# Tuning a minibinder against dTDP-fucosamine acetyltransferase, step by step

The target was a dTDP-fucosamine acetyltransferase from Eubacteriales.

Target sequence: MNMIVRKAEYSDLNKVEQLYQELNDHLAAHENYPGWKRDVYPTREDAEEGLRSGGLYVAENQGKIAGTVIFLYEQDEIYRSIKWQIDQDAPVIILHILAVHPDYFGCGVGKALLDHAEFLGQQQGIRAIRLDTYEKNLPAARLYEKCGFQYIGLADLGLEETTGLKWFKIYEKVLTPPPGLEACEQ

Starting binder: DILYDFLRKIGFTEEEAREIAREFEEYKREHGSDVKAARRKLRELMSRSPSYTSAKYFRAFLIVPFLVQ

Predicted structure:
């Protein structure tokens, strides 16, 4: 895999918007596991917020954007009721909008993006990576489990009345300290 | 009602959620169901509150299309 994962720049916005549009068009014509829709979610505005917060990352292959993800470091109030493997107040990365271009399905793009979250987490003292996914988004659930995320359970995120989606699978990957740091602390 | 409860769930205070929901409902009565404009309005209202963060943005913007349909 020739994937390079990097923080997005303002100049990436048009390509990220195009990726969202093409993915959503693909989902409309095929099995729409995440329940996403062109011009509804995700859109350019989501990419802009990810860029503004410093959390938008892209997977690049030979100048083309093959995938995107948004990393947030802020505590997420909706997660407060979940019984995580580690301390609720521990520093975490929360993932949003993991999107892979249809031309790159099965090429390891999702894994490359998740590996980068782990890499950043190791360098930044992050204790875990957390996310949620719609219960019927089976490909995403399989990706997270394959990448070592622990299934925590199902949660009602309060979206049913607006979206019709009630149950979300909750995942957490606890990060281990770097080898050198771990040796010093013992 | 629906928006107020959701704003509280994602961490706005009672006063913040009430004010945001009231102004957004007034906006809806005066404007059509243009999702892009509605998202911009909700972002404007939320950003006035001290509790506003990127986490709240990503939770709230998913529901806007369903609030204005």
């Amino acid at each position: 895999m020739n994937m390079i994962v990097r923080k997005a720049e303002y100049s990436d916005l048009n390509k990220v918007e195009q990726l969202y549009q093409e993915l959503n068009d693909h989902l409309a014509a095929h099995e729409n596991y995440p329940g996403w829709k062109r011009d509804v979610y995700p859109t350019r505005e989501d990419a802009e917020e990810g860029l503004r917060s410093g959390g938008l990352y892209v997977a690049e292959n030979q100048g083309k954007i093959a995938g995107t993800v948004i990393f947030l470091y802020e505590q997420d109030e909706i997660y407060r009721s979940i019984k995580w493997q580690i301390d609720q107040d521990a520093p975490v990365i929360i993932l949003h909008i993991l999107a892979v271009h249809p031309d790159y399905f099965g090429c390891g793009v999702g894994k490359a993006l998740l590996d980068h979250a782990e890499f950043l987490g190791q360098q930044q003292g992050i204790r875990a990576i957390r996310l949620d996914t719609y219960e019927k988004n089976l490909p995403a659930a399989r990706l997270y489990e394959k990448c070592g995320f622990q299934y925590i359970g199902l949660a009602d995120l309060g979206l049913e009345e607006t979206t019709g989606l009630k149950w979300f699978k909750i995942y957490e990957k606890v990060l281990t300290p770097p080898p050198g740091l771990e040796a010093c602390e013992q | 009602d629906i928006l107020y409860d959701f704003l509280r769930k994602i961490g706005f205070t009672e006063e913040e959620a009430r004010e945001i929901a009231r102004e957004f409902e007034e906006y809806k009565r005066e404007h059509g169901s243009d999702v892009k404009a509605a998202r911009r309005k909700l972002r404007e209202l939320m950003s006035r509150s001290p509790s506003y963060t990127s986490a709240k943005y990503f939770r709230a913007f998913l529901i806007v299309p369903f609030l204005v349909q």

All structures and effects described here are model predictions, and none has been tested in the lab.

## Step 1: K9R and A55I

K9, in the binder's first helix, lay against the target's I78, L157 and G158. A55, in its fourth helix, only grazed target residues L72, E74 and Q75.

The K9R/A55I variant showed better predicted binding and became the template, the design on which further mutations were made. R9 hydrogen-bonded to the target backbone at D156 and L157. I55 settled against L72, E74 and D76, with a backbone hydrogen bond to E74. Arginine offers more hydrogen-bond donors than lysine, and isoleucine fills space that alanine leaves empty, so either could have helped.

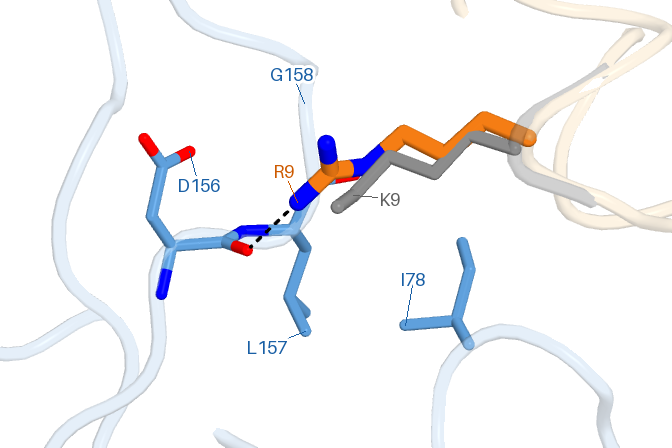
K9R near target residues I78, D156, L157 and G158, with the old side chain in gray, the new one in orange and the target in blue. Only one of the repeated predictions is pictured each time, with dashes for its possible hydrogen bonds; the text goes by what most predictions agree on, which may be fewer bonds.

## Step 2: F58H and L62R

Both mutations fell in the binder's fourth helix. F58 touched the target's D46, E49, I70, L72, H96 and I97, while L62 rested on Y41 and L159.

In the F58H/L62R variant, predicted recognition of the target was better, and both mutations were carried forward. H58 kept D46, E49 and L72 but gave up the other contacts, and R62 had the same partners as the leucine. A polar ring may suit the acidic neighbors of position 58, though the contacts did not show which mutation mattered.

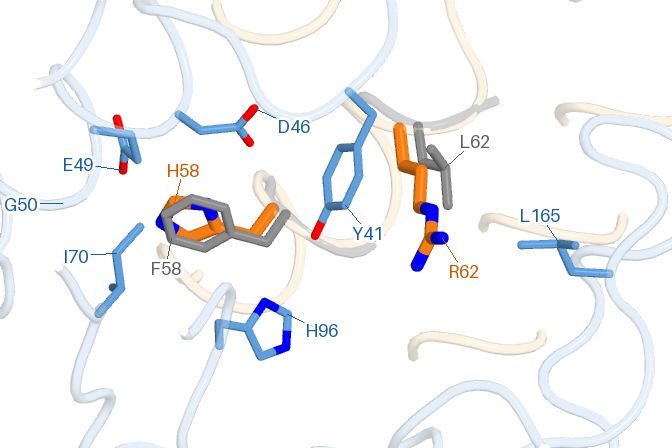
F58H and L62R with target residues including Y41, D46, E49, I70 and H96.

## Step 3: K36Y and R59K

K36, in the binder's third helix, made a salt bridge with the target's E45. R59, in the fourth, bridged to D76 and D132 and touched I78 and H96.

When modeled, K36Y/R59K appeared to impair binding severely, and the template stayed. No reliable bound structure emerged. Tyrosine cannot form a salt bridge, and lysine may be unable to span separate carboxylates as arginine's broad tip does, but the two effects could not be separated here.

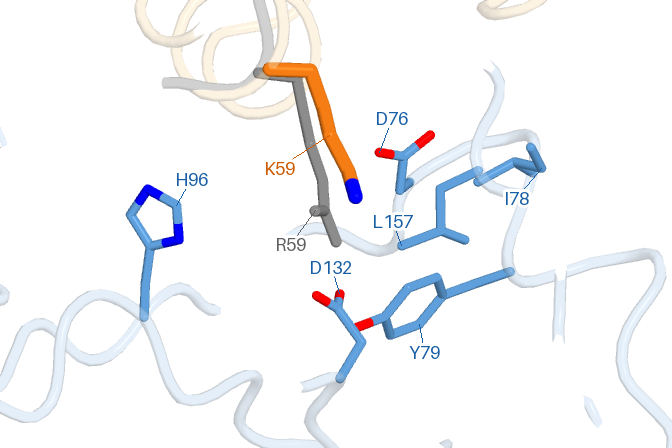
R59K among target residues D76, I78, Y79, H96 and D132.

## Step 4: I55Y

The binder's I55 was nestled against target residues L72, E74, D76 and I94, with its backbone hydrogen-bonded to E74.

The I55Y variant showed far poorer predicted binding and was dropped. Y55 still reached L72, D76 and I94 but lost E74, including the hydrogen bond. Nearby, the binder's H58 slipped off D46, and R59 off I78 and H96. The large ring probably crowded the site and shifted the helix.

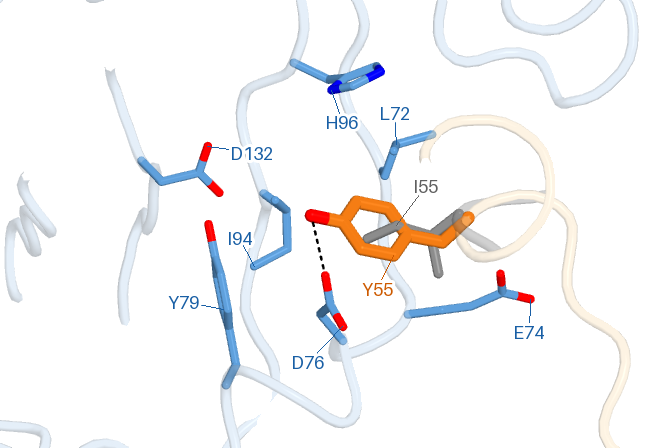
I55Y beside target residues L72, E74, D76 and I94.

## Step 5: R62M

The binder's R62 lay on the target's Y41 and L159, without a salt bridge.

In the R62M variant, computed recognition of the target was poorer, so arginine stayed. Methionine touched the same residues, leaving the drop unexplained by the contacts. A nonpolar side chain beside nonpolar partners was evidently no guarantee of a gain.

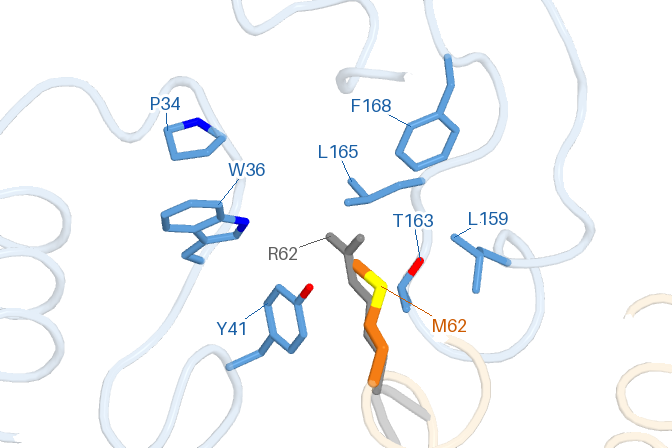
R62M with target residues including W36, Y41, L159 and T163.

## Step 6: F61I and R62L

F61, in the binder's fourth helix, leaned on the target's E45 and D46. Its neighbor R62, on Y41 and L159, was returned to the original leucine.

Modeling suggested that F61I/R62L left binding essentially unaffected, and the template was kept. I61 touched Y41 instead, L62 held Y41 and L159, and the binder's R40 gained a salt bridge to E45. A positive charge at 62 therefore seemed dispensable, at least alongside I61.

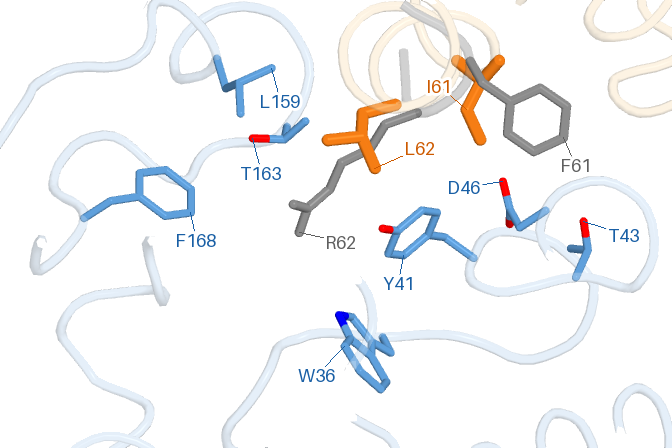
F61I and R62L near target residues W36, Y41, T43, D46 and L159.

## Step 7: I10R and I55Y

I10, in the binder's first helix, just brushed the target's E77 and I78. I55 sat against L72, E74, D76 and I94.

The I10R/I55Y variant showed much poorer predicted binding and was set aside. R10 gained a salt bridge to D76 and a hydrogen bond to the L157 backbone. However, Y55 lacked the backbone bond to E74, and the binder's F6 came away from G158 and L159. I55Y had caused a large drop by itself in step 4, so R10's new bonds did not rescue it, and their own worth remained unknown.

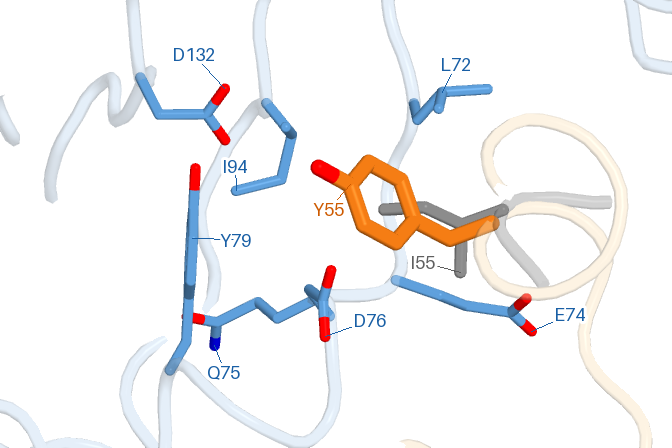
I55Y with target residues L72, E74, Q75, D76 and I94.

## Step 8: H58P and F66Y

The binder's H58 contacted the target's D46, E49 and L72. F66, further along the same helix, covered V40, T162 and T163.

In the H58P/F66Y variant, predicted recognition was far poorer, and neither mutation was kept. The complex could not be modeled with confidence. Proline lacks the backbone NH that a helix relies on, making it the natural suspect, but the added hydroxyl at 66 was never tested alone.

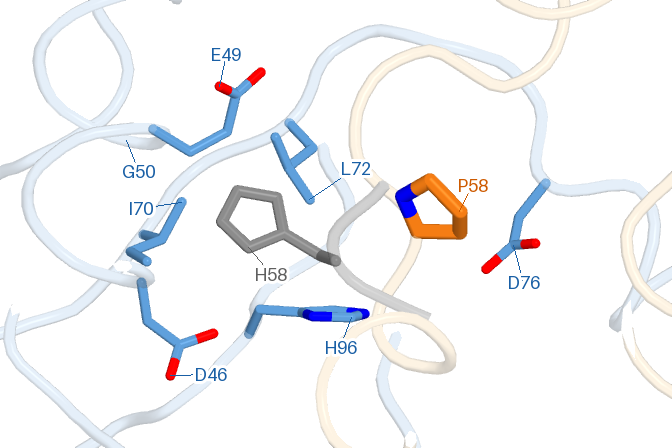
H58P overlaid on the template's pose, near target residues D46, E49, L72 and H96.

## Step 9: R9D and R62D

The binder's R9 lay along the target's I78, L157 and G158 and hydrogen-bonded to the D156 backbone. R62 rested on Y41 and L159.

In the model, R9D/R62D appeared to impair binding greatly, so both arginines stayed. D9 made only glancing contact with E77 and I78, and D62 kept Y41 but lost L159. Aspartate was probably too short for either site, and negative charge is likely unwelcome on such an acidic face.

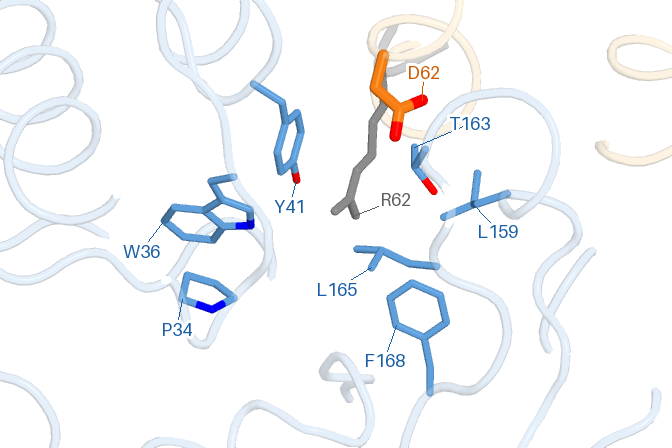
R62D with target residues including W36, Y41, L159 and T163.

## Step 10: Y57K and R62K

Y57, in the binder's fourth helix, lay against the target's E49, and R62 against Y41 and L159.

The Y57K/R62K variant showed far poorer predicted binding and was not carried forward. With no trustworthy pose, there were no new contacts to inspect. Neither lysine could be singled out, but simply offering more positive charge to this acidic surface was not enough.

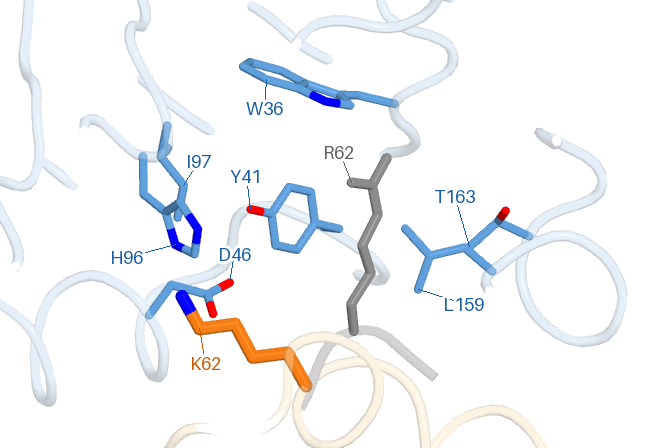
R62K near target residues W36, Y41, D46 and L159.

## Step 11: Y57S and H58Q

The binder's Y57 and H58 both touched the target's E49, and H58 also reached D46 and L72.

In the Y57S/H58Q variant, computed recognition was much poorer, leaving the template unchanged. Again, the binder found no convincing placement. Serine offers little packing surface and favors helices only weakly, while glutamine lacks histidine's ring. Either might have loosened this stretch.

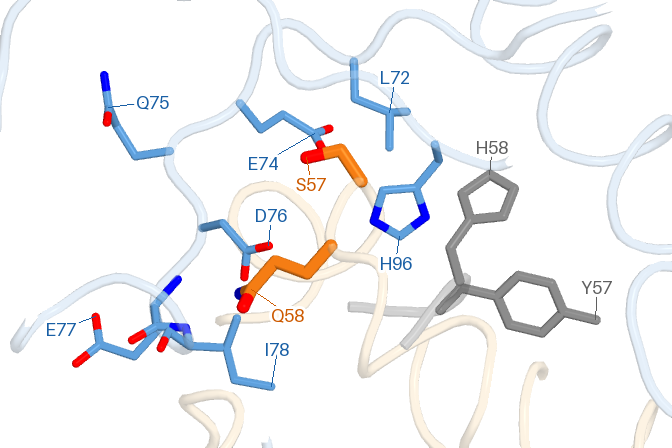
Y57S and H58Q overlaid on the template's pose, with target residues including L72, E74, D76 and H96.

## Step 12: Y57L

This time the binder's Y57, resting on the target's E49, was mutated alone.

When modeled, Y57L appeared to enhance binding, and it became the new template. L57 still lay against E49. Elsewhere, the binder's R39 gained a salt bridge to E45 and a hydrogen bond to the D39 backbone, although H58 lost L72 and R59 lost H96. Leucine is compact, nonpolar and comfortable in helices, so it may have preserved the packing while letting the third helix settle differently.

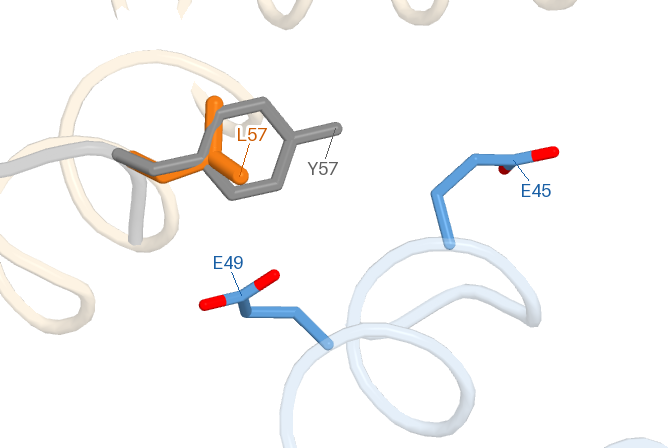
Y57L beside target residues E45 and E49.

## Step 13: F6Y and R9K

In the binder's first helix, F6 covered the target's G158 and L159. R9 touched I78, L157 and G158 and bonded to the D156 backbone.

The F6Y/R9K variant showed roughly unchanged predicted binding, so the template stood. Y6 and K9 reproduced all of those contacts. This target loop seemed to accept similar side chains, which hinted that A55I had mattered more than K9R in step 1, without proving it.

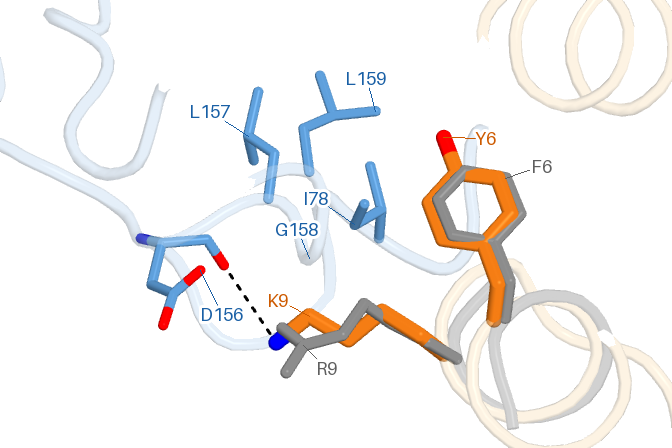
F6Y and R9K along target residues I78, D156, L157, G158 and L159.

## Step 14: K36Y and L57Y

The binder's K36 now made a salt bridge with the target's E17 and touched E45. L57, on E49, was returned to tyrosine.

In the K36Y/L57Y variant, predicted recognition was poorer, and the template was retained. Y36 touched E45 but lost the E17 bridge, and the binder's R39 lost its bonds to E45 and D39. Undoing step 12 could account for the drop by itself. This variant still had a bound pose and differed from step 3's only in keeping R59, which pointed to R59K as the main problem there.

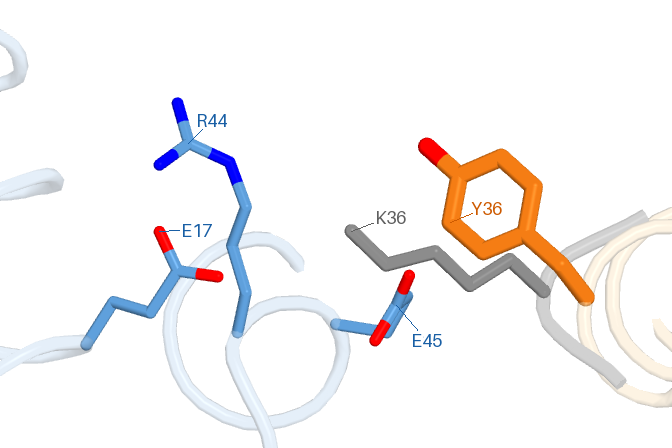
K36Y near target residues E17, R44 and E45.

## Step 15: H58Q

In this template, the binder's H58 hydrogen-bonded to the target's D46 and also touched E49 and H96.

Modeling indicated that H58Q left binding about the same, and histidine was kept. Q58 hydrogen-bonded to the D46 backbone and stayed against E49, so a ring seemed unnecessary. That shifted suspicion in step 11 toward Y57S, although the two variants were built on different templates.

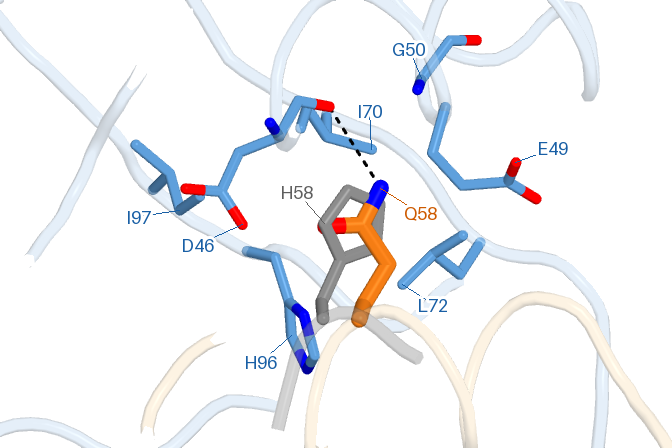
H58Q among target residues D46, E49, I70, L72 and H96.

## What the target wants from a binder

The best design came from step 12 and carried K9R, A55I, Y57L, F58H and L62R. It was predicted to bind far better than the starting design, with a confidently modeled interface.

Final binder: DILYDFLRRIGFTEEEAREIAREFEEYKREHGSDVKAARRKLRELMSRSPSYTSIKLHRAFRIVPFLVQ

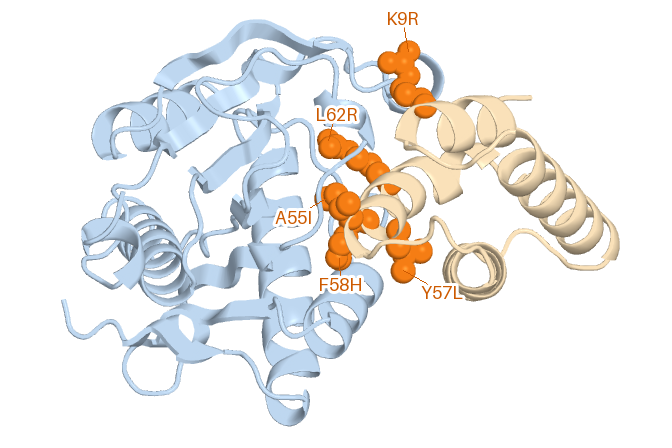
The final complex, with the target in pale blue, the binder in pale orange and the side chains that differ from the start as orange spheres.

The binder's fourth helix carried most of the interface. There, the predictions favor a compact hydrophobe such as isoleucine at 55, against the target's L72 and D76, and leucine at 57, against E49. Position 58 took histidine or glutamine, each hydrogen-bonding to D46, while 59 appeared to need arginine for D76 and D132. At 62, over Y41 and L159, arginine beat methionine for unclear reasons, and leucine was tolerated alongside I61. The binder's I63, P65 and F66 covered the patch formed by V40, T162 and T163, though none was varied alone.

On the flanks, the predictions favor keeping an aromatic residue at binder position 6 and a long basic one at 9, against the target's L157 to L159. The binder's K36, R39 and R43 supplied salt bridges to E17, E45 and E49.

The clearest things to avoid were tyrosine at 55 and, by inference, lysine at 59. Proline at 58, serine at 57, lysines at 57 and 62, and aspartates at 9 and 62 also appeared in variants predicted to bind far worse, though only as parts of double mutations.